The target is an HNH endonuclease from Caloramator, possibly a single domain of it: MFIDPKFKIALKCKECGKFKVFDIDLFKEKLGSFHCDCKNNILNYGIKGANIILEADCVFCNKKHRLKFKVRDIIEKPLKIINCPFTDFEIIFAGKNNSVDDIISKYESDMIELLKLLGFDIQVNLRRF

Our starting binder is a 120-residue nanobody: QVQLVETGGGLVQAGGSLRLSCAASGNNVYILPAGWFRQAPGKQRELVAAITEGGRTNYADSVKGRFTISRDNTKGSVYLQMNSLKPEDTAVYYCAAHLQARGRPASTYWGRGTQVTVSS

In silico complex, binder last:
Amino acid sequence: MFIDPKFKIALKCKECGKFKVFDIDLFKEKLGSFHCDCKNNILNYGIKGANIILEADCVFCNKKHRLKFKVRDIIEKPLKIINCPFTDFEIIFAGKNNSVDDIISKYESDMIELLKLLGFDIQVNLRRF
Amino acid sequence: QVQLVETGGGLVQAGGSLRLSCAASGNNVYILPAGWFRQAPGKQRELVAAITEGGRTNYADSVKGRFTISRDNTKGSVYLQMNSLKPEDTAVYYCAAHLQARGRPASTYWGRGTQVTVSS
Repeated sequence: MFIDPKFKIALKCKECGKFKVFDIDLFKEKLGSFHCDCKNNILNYGIKGANIILEADCVFCNKKHRLKFKVRDIIEKPLKIINCPFTDFEIIFAGKNNSVDDIISKYESDMIELLKLLGFDIQVNLRRF
Repeated sequence: QVQLVETGGGLVQAGGSLRLSCAASGNNVYILPAGWFRQAPGKQRELVAAITEGGRTNYADSVKGRFTISRDNTKGSVYLQMNSLKPEDTAVYYCAAHLQARGRPASTYWGRGTQVTVSS
């Protein structure tokens, strides 16, 4: 096999504020729905031809976005960052190997230190599905 | 270019009230967890109050029931309402927050502080 159809995708749940990371295998499932531990549905995806359609709630603008990308642009690149169309903040991180885990770690490293100073202990949930 | 700016400090008599504000400067900046710290002369910096982006709060025991932290996500601001002020509340008050700016990883910022002086 020359193309690996597996990748990770991460985004924040707008209800609880935690990053959630999901594994996707396009050879197994052409459709999927992902929920936070708080049971909120935070991401849906579907394959239509050579395209993937993502539907996600945005923590920054509070709107649901339907976003379309070529499948090859996600599975053939180490990392793809997807922005909110209204605020241009980065909302969805998709990629191979550890690239999603690494970028989430950078986003949250300073947050974890601040949360300790603020008297909150927070577990980073980068591996939950 | 991104800064946290504290306002609302000043001189007030014991038993009085002040409202501190902390605002992120710049366009398209979103405040994540935030808090207020204070440092009195000759003392270590201490936590006063904290709030998460979802509204969960934490207070130092010395201010519980007197101080209230709140946030306005649409204005990008965090507030500290200080009631029943005492001379021991005299300090420089600092805002700290984790800020998300366009095209950058989120990072922690500290304001320069605002003086609060409570006279007897």

The site spans two kinds of surface. One is a largely greasy helical stretch of the target, running from Tyr107 through Met111, Leu114, Leu115 and Leu118 to Phe120 just beyond. The other is formed by loops carrying Phe60, Asp88 and Phe89, with Lys12 on a nearby strand. We number each chain sequentially, without an antibody scheme. All the structures are computed, and every verdict on binding comes from assessing those models rather than from measurement.

We begin in CDR1 with Tyr30Phe. Versus the starting design, this mutant is probably the stronger binder, and it becomes the current lead. Both rings rest against the target's Phe60 and Phe89, so the contacts alone don't explain the gain. Perhaps this oily patch has no use for a hydroxyl.

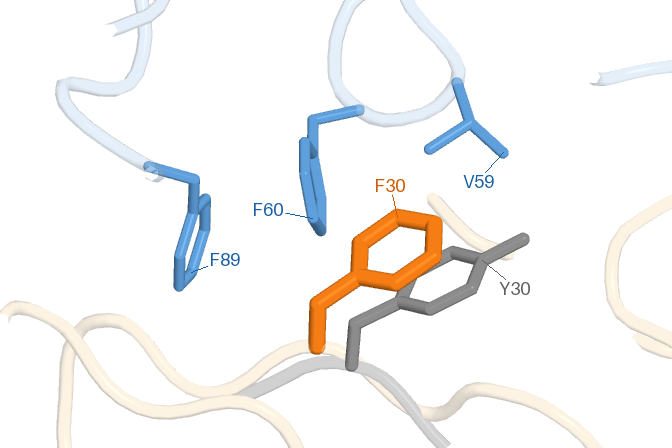
Tyr30Phe beside the target's Val59, Phe60 and Phe89, with the old side chain gray, the new one orange and target residues blue. The close-ups each come from a single predicted structure, whose polar contacts are dashed; the discussion ignores those that don't recur across predictions.

Applied together, Leu32Gly, Pro33Arg, His98Thr and Ser107Gly are predicted to be highly detrimental to binding. The binder's Pro33 and His98 had lain against the target's Leu115 and Met111. A charge may be unwelcome on that greasy helix, but the mutant has no reliable modelled position, so we can't assign blame.

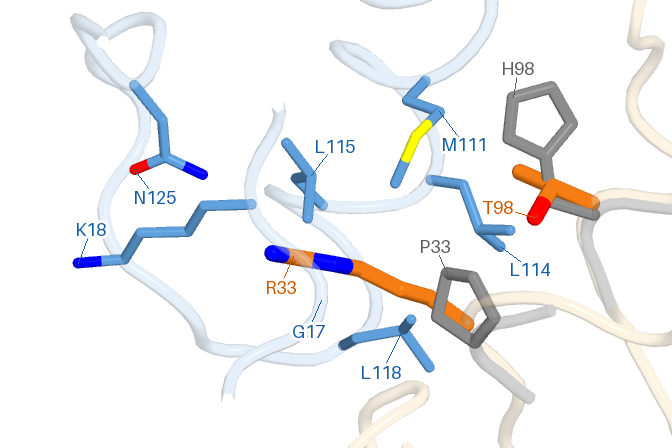
Pro33Arg and His98Thr, with target residues including Met111, Leu114, Leu115 and Leu118.

Carrying Pro105Gly in CDR3, the binder is expected to attach much more firmly, and we keep the substitution. Proline had no consistent contact, and glycine only grazes the target's Lys106 and Tyr107. Elsewhere, though, the binder's His98 gains a hydrogen bond to the target's Tyr107 backbone, and its Gln100 bonds to the target's Glu90, while its Glu53 loses a salt bridge to the target's Lys12. Removing proline's rigid ring plausibly lets the loop settle better.

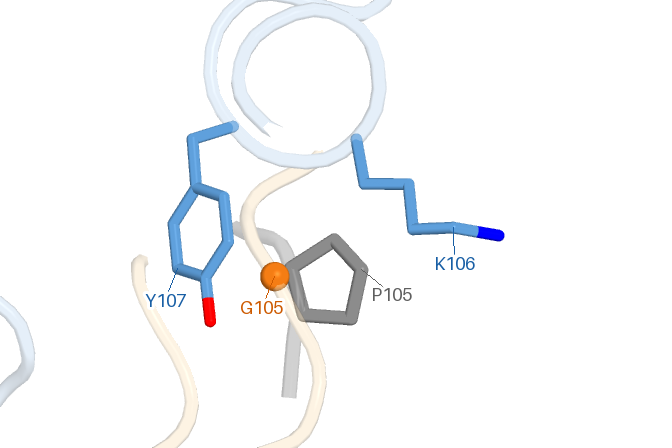
Pro105Gly near the target's Lys106 and Tyr107.

Next come Gly54Arg, Asn58Gln, Arg102Asn and Thr108Leu, which in the model seem very unfavorable to binding. The binder's Asn58, Arg102 and Thr108 had hydrogen-bonded to the target's Leu118, Thr87 and Asp110 respectively. Disturbing them all may be too much, although without a dependable placement for this mutant, that remains a guess.

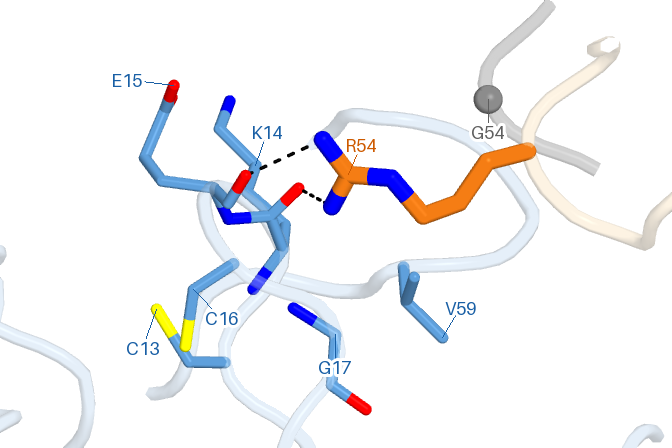
Gly54Arg beside the target's Cys13 to Gly17 and Val59.

Versus the current lead, the Leu32Phe mutant is probably a far weaker binder. Leucine only brushed the target's Lys12, whereas the ring presses against Lys12, Val59 and Phe60. Meanwhile the binder's Glu53 leaves the target's Val59, and its Ala106 loses a backbone hydrogen bond to the target's Lys106. In this setting, the extra bulk may shift neighboring loops.

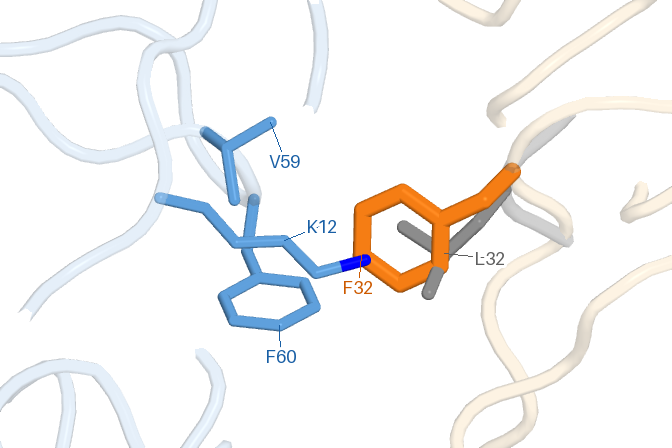
Leu32Phe with the target's Lys12, Val59 and Phe60.

Pairing Leu32Phe with His98Tyr is predicted to be detrimental to binding, though less so than Leu32Phe alone. The new Phe32 meets the target's Phe60. Tyrosine keeps histidine's bond to the target's Tyr107 backbone and spreads across Tyr107, Asp110 and Met111, which may be what softens the loss. The binder's Gln100, however, gives up a hydrogen bond to the target's Glu90.

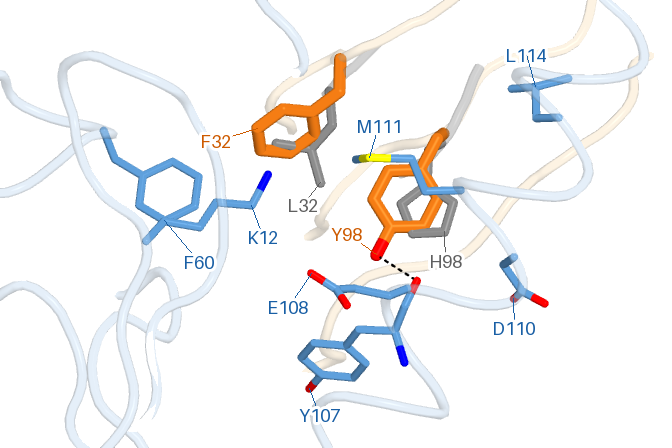
His98Tyr and Leu32Phe, with target residues including Phe60, Tyr107, Asp110 and Met111.

Carrying Leu32Phe, Pro33Val, His98Tyr and Ala106Arg, the binder is expected to attach more firmly, and all four enter the current lead. The two aromatics make the same contacts as before. Where proline touched the target's Leu115, valine also reaches Met111 and Leu114. Arginine gives up alanine's backbone bond but extends to the target's Phe19, despite the like charge of Lys12 nearby. These two additions turn the previous loss into a gain, though we can't divide the credit.

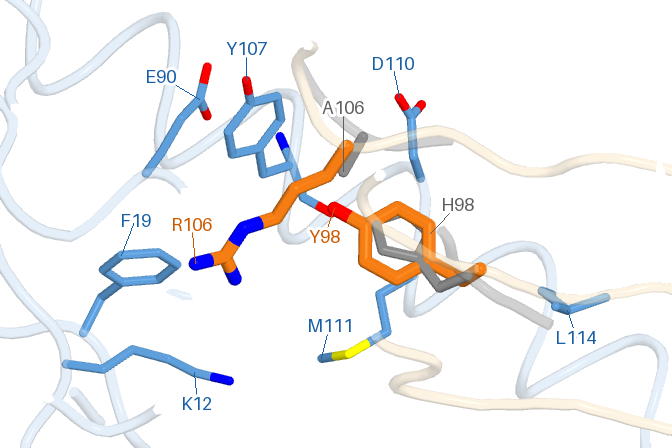
His98Tyr and Ala106Arg, with target residues including Lys12, Phe19, Tyr107 and Met111.

In the model, Ala97Val in CDR3 seems inconsequential for binding, so alanine stays. Either side chain only skims the target's Leu114, suggesting that the added methyl groups find little to cover.

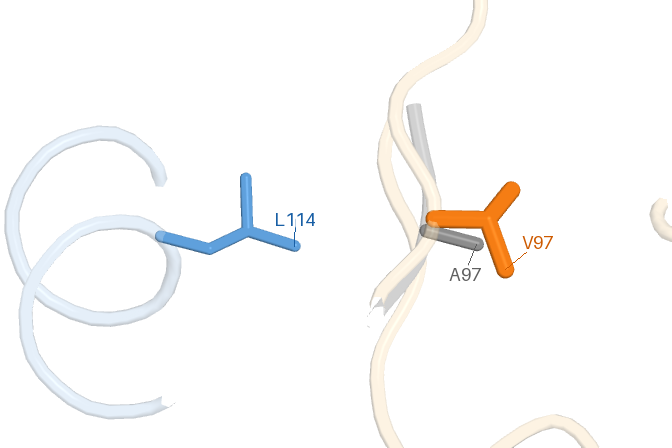
Ala97Val near the target's Leu114.

The mutant combining Asn28Asp, Phe30Ile, Ala34Glu and Gly35Phe is probably a much weaker binder than the current lead. Isoleucine retains the contacts of position 30, while the new acids hardly engage. Phe35 moves onto the target's Leu114 and Leu118, and the binder's framework Phe37 loses the target's Leu117 and Leu118. Crowding is one possible cause.

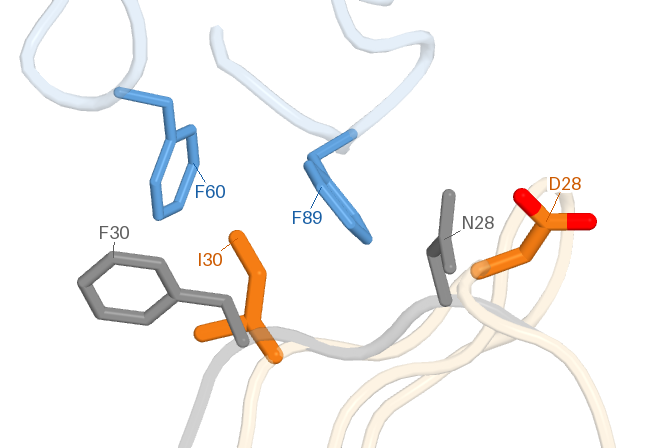
Phe30Ile and Asn28Asp beside the target's Phe60 and Phe89.

Applied alone, Gln100Asn is predicted to be neutral for binding, and we leave it behind. Glutamine lay against the target's Phe89 and Glu90, while the shorter amide touches Phe60 and Phe89 and hydrogen-bonds to Glu90. Either length appears to serve.

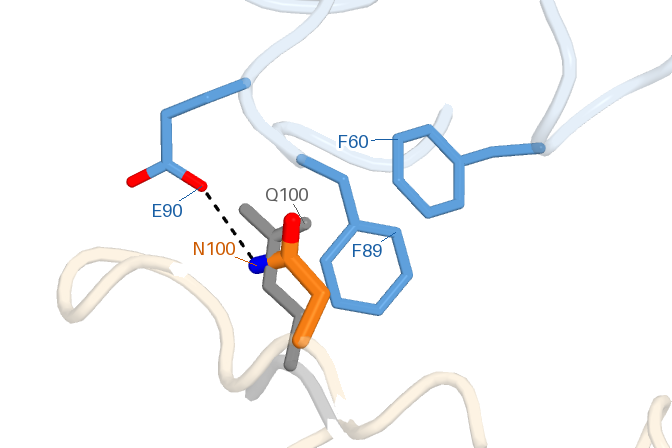
Gln100Asn with the target's Phe60, Phe89 and Glu90.

With Val33Tyr, Ala50Trp, Arg56Asn and Gln100Ile, the binder is expected to attach far less firmly. Tyr33 keeps the target's Leu115 but trades Met111 and Leu114 for Phe129, and Asn56 lets go of the target's Phe120. Trp50 bonds to the target's Leu118 backbone, while the binder's Asn58 loses its own bond there. Two large rings may overfill this region.

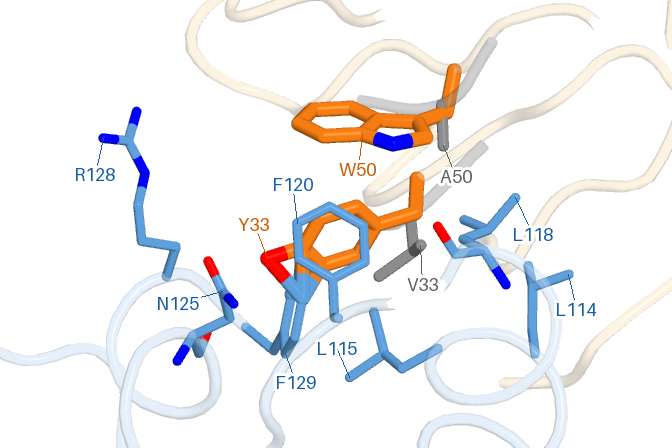
Val33Tyr and Ala50Trp, with target residues including Leu115, Leu118, Phe120 and Phe129.

Gly103Arg seems, by prediction, to make little difference to binding, and the current lead stands. A backbone hydrogen bond to the target's Asp88 gives way to a salt bridge, which the binder's Arg102 joins. Perhaps the exchange is simply an even one.

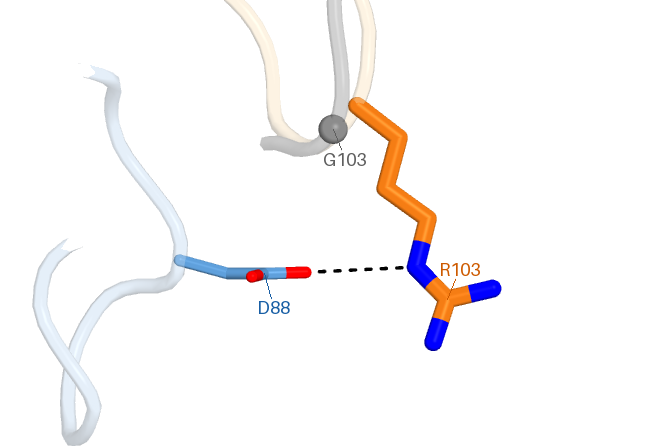
Gly103Arg beside the target's Asp88.

Versus the current lead, the mutant with Phe32Leu and Arg56Ala is probably an equally good binder, and we don't adopt it. Leucine loses the target's Phe60, and alanine scarcely reaches Phe120, where arginine used to rest. Neither contact looks essential here.

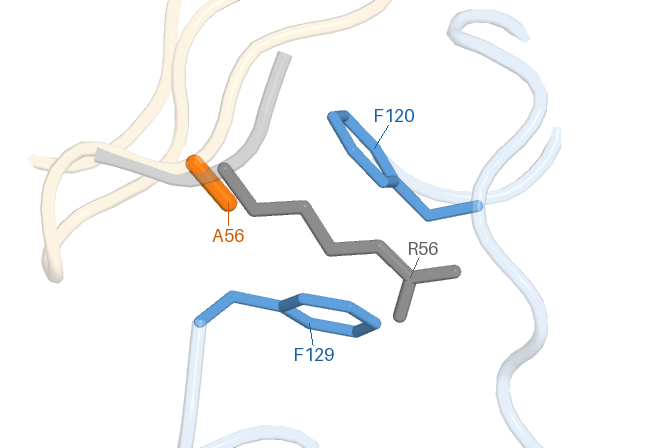
Arg56Ala near the target's Phe120 and Phe129.

Together, Asn28Arg, Phe30Ile, Ala50Pro and Gly103Leu are predicted to be detrimental to binding. Positions 30 and 50 keep their partners, Arg28 makes only glancing contact, and Leu103 leans on the target's Asp88 without glycine's backbone bond. The binder's Asn58 also loses the target's Leu118 and Phe120, possibly because proline distorts the strand leading into CDR2.

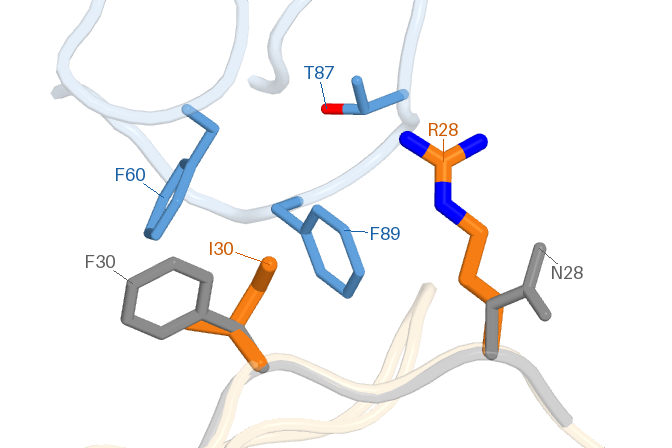
Phe30Ile and Asn28Arg with the target's Phe60, Thr87 and Phe89.

Carrying Phe30Met and Ala34Tyr, the binder is expected to attach much less firmly. Methionine still meets the target's Phe60 and Phe89, and tyrosine, like alanine, only grazes Leu118. But the binder's Val33 comes away from the target's Met111 and Leu114, and its Glu53 from the target's Lys12. The local contacts don't tell us which substitution matters.

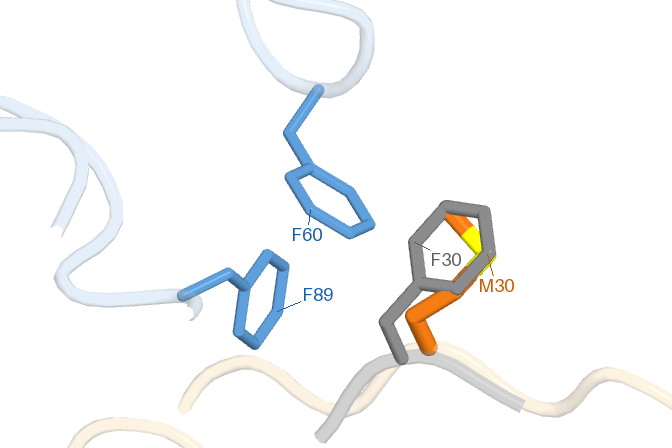
Phe30Met beside the target's Phe60 and Phe89.

In the model, Phe32Tyr with Gly105Asn seems unfavorable to binding. Tyrosine loosens the contact with the target's Phe60. Asparagine adds a hydrogen bond to the target's Tyr107, yet the binder's Arg106 loses the target's Phe19. Position 105 may need glycine's freedom, though this pair can't establish that.

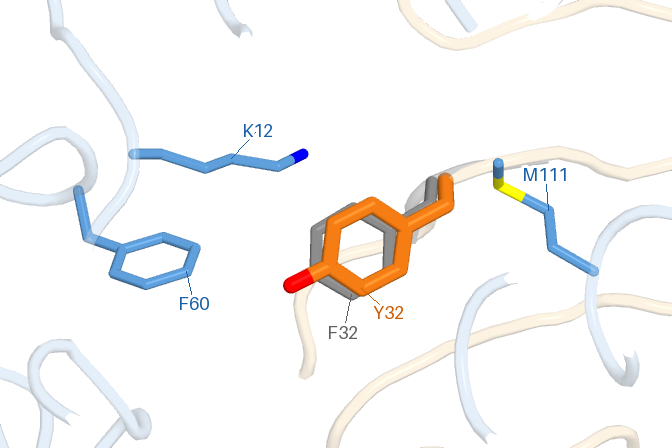
Phe32Tyr with the target's Lys12, Phe60 and Met111.

Versus the current lead, the Gly35Glu mutant is probably a far weaker binder. Glutamate presses on the target's Leu118, which glycine only brushed. The binder's Phe37 loses the target's Leu117 and Leu118, and its Thr108 loses the target's Leu114. Phe37 suffered likewise in the mutant containing Phe35, so I infer a shortage of room, perhaps worsened here by burying a charge.

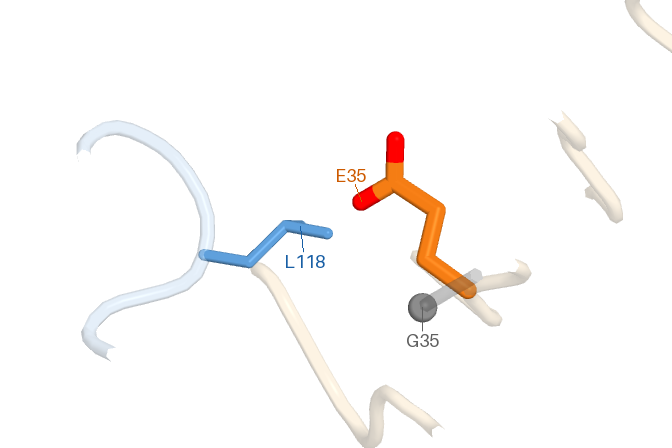
Gly35Glu against the target's Leu118.

Applied to the current lead, Arg102Ser and Arg106Leu are predicted to be beneficial for binding, and we keep both. Serine retains the target's Phe89 while releasing Thr87 and Asp88. Leucine covers the target's Phe19 and Tyr107 as arginine did, without placing a positive charge beside Lys12. That relief is a plausible explanation, though the substitutions aren't tested separately.

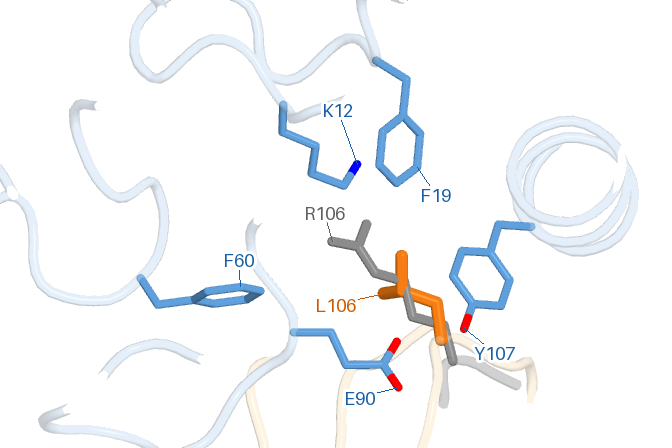
Arg106Leu, with target residues including Lys12, Phe19 and Tyr107.

This is our best design overall, predicted to bind far more strongly than the start, with a confidently modelled interface: QVQLVETGGGLVQAGGSLRLSCAASGNNVFIFVAGWFRQAPGKQRELVAAITEGGRTNYADSVKGRFTISRDNTKGSVYLQMNSLKPEDTAVYYCAAYLQASGRGLSTYWGRGTQVTVSS

It differs from the start by Tyr30Phe, Leu32Phe, Pro33Val, His98Tyr, Arg102Ser, Pro105Gly and Ala106Leu.

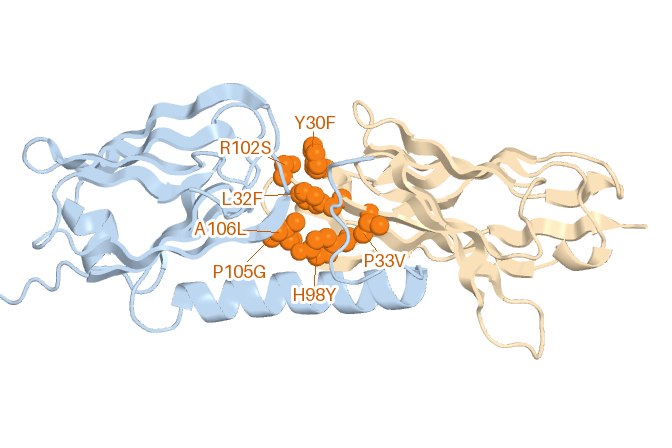
The final complex, with the target pale blue, the binder pale orange and side chains that differ from the start shown as orange spheres.

So what does this target want? The predictions favor well-fitted hydrophobic cover: phenylalanine at binder position 30 for the target's Phe60 and Phe89, compact valine at 33 for Leu115 and Leu118, tyrosine at 98 along Asp110 and Met111, and leucine at 106 for Phe19 and Tyr107. The evidence for the last three comes from combinations. Glycine at 105 gives the largest single predicted gain, probably through flexibility, while the best choice at 32 depends on its neighbors.

The favored models also preserve the binder's Phe37, Leu47 and Ala50 around the target's Leu118, and hydrogen bonds from its Asn58 and Thr108 to the target's backbone. The predictions argue against filling position 35 and, more tentatively, against bulk at 33, 34 or 50 and positive charge near the target's Lys12. Above all, they discourage adding a contact that pushes established ones apart.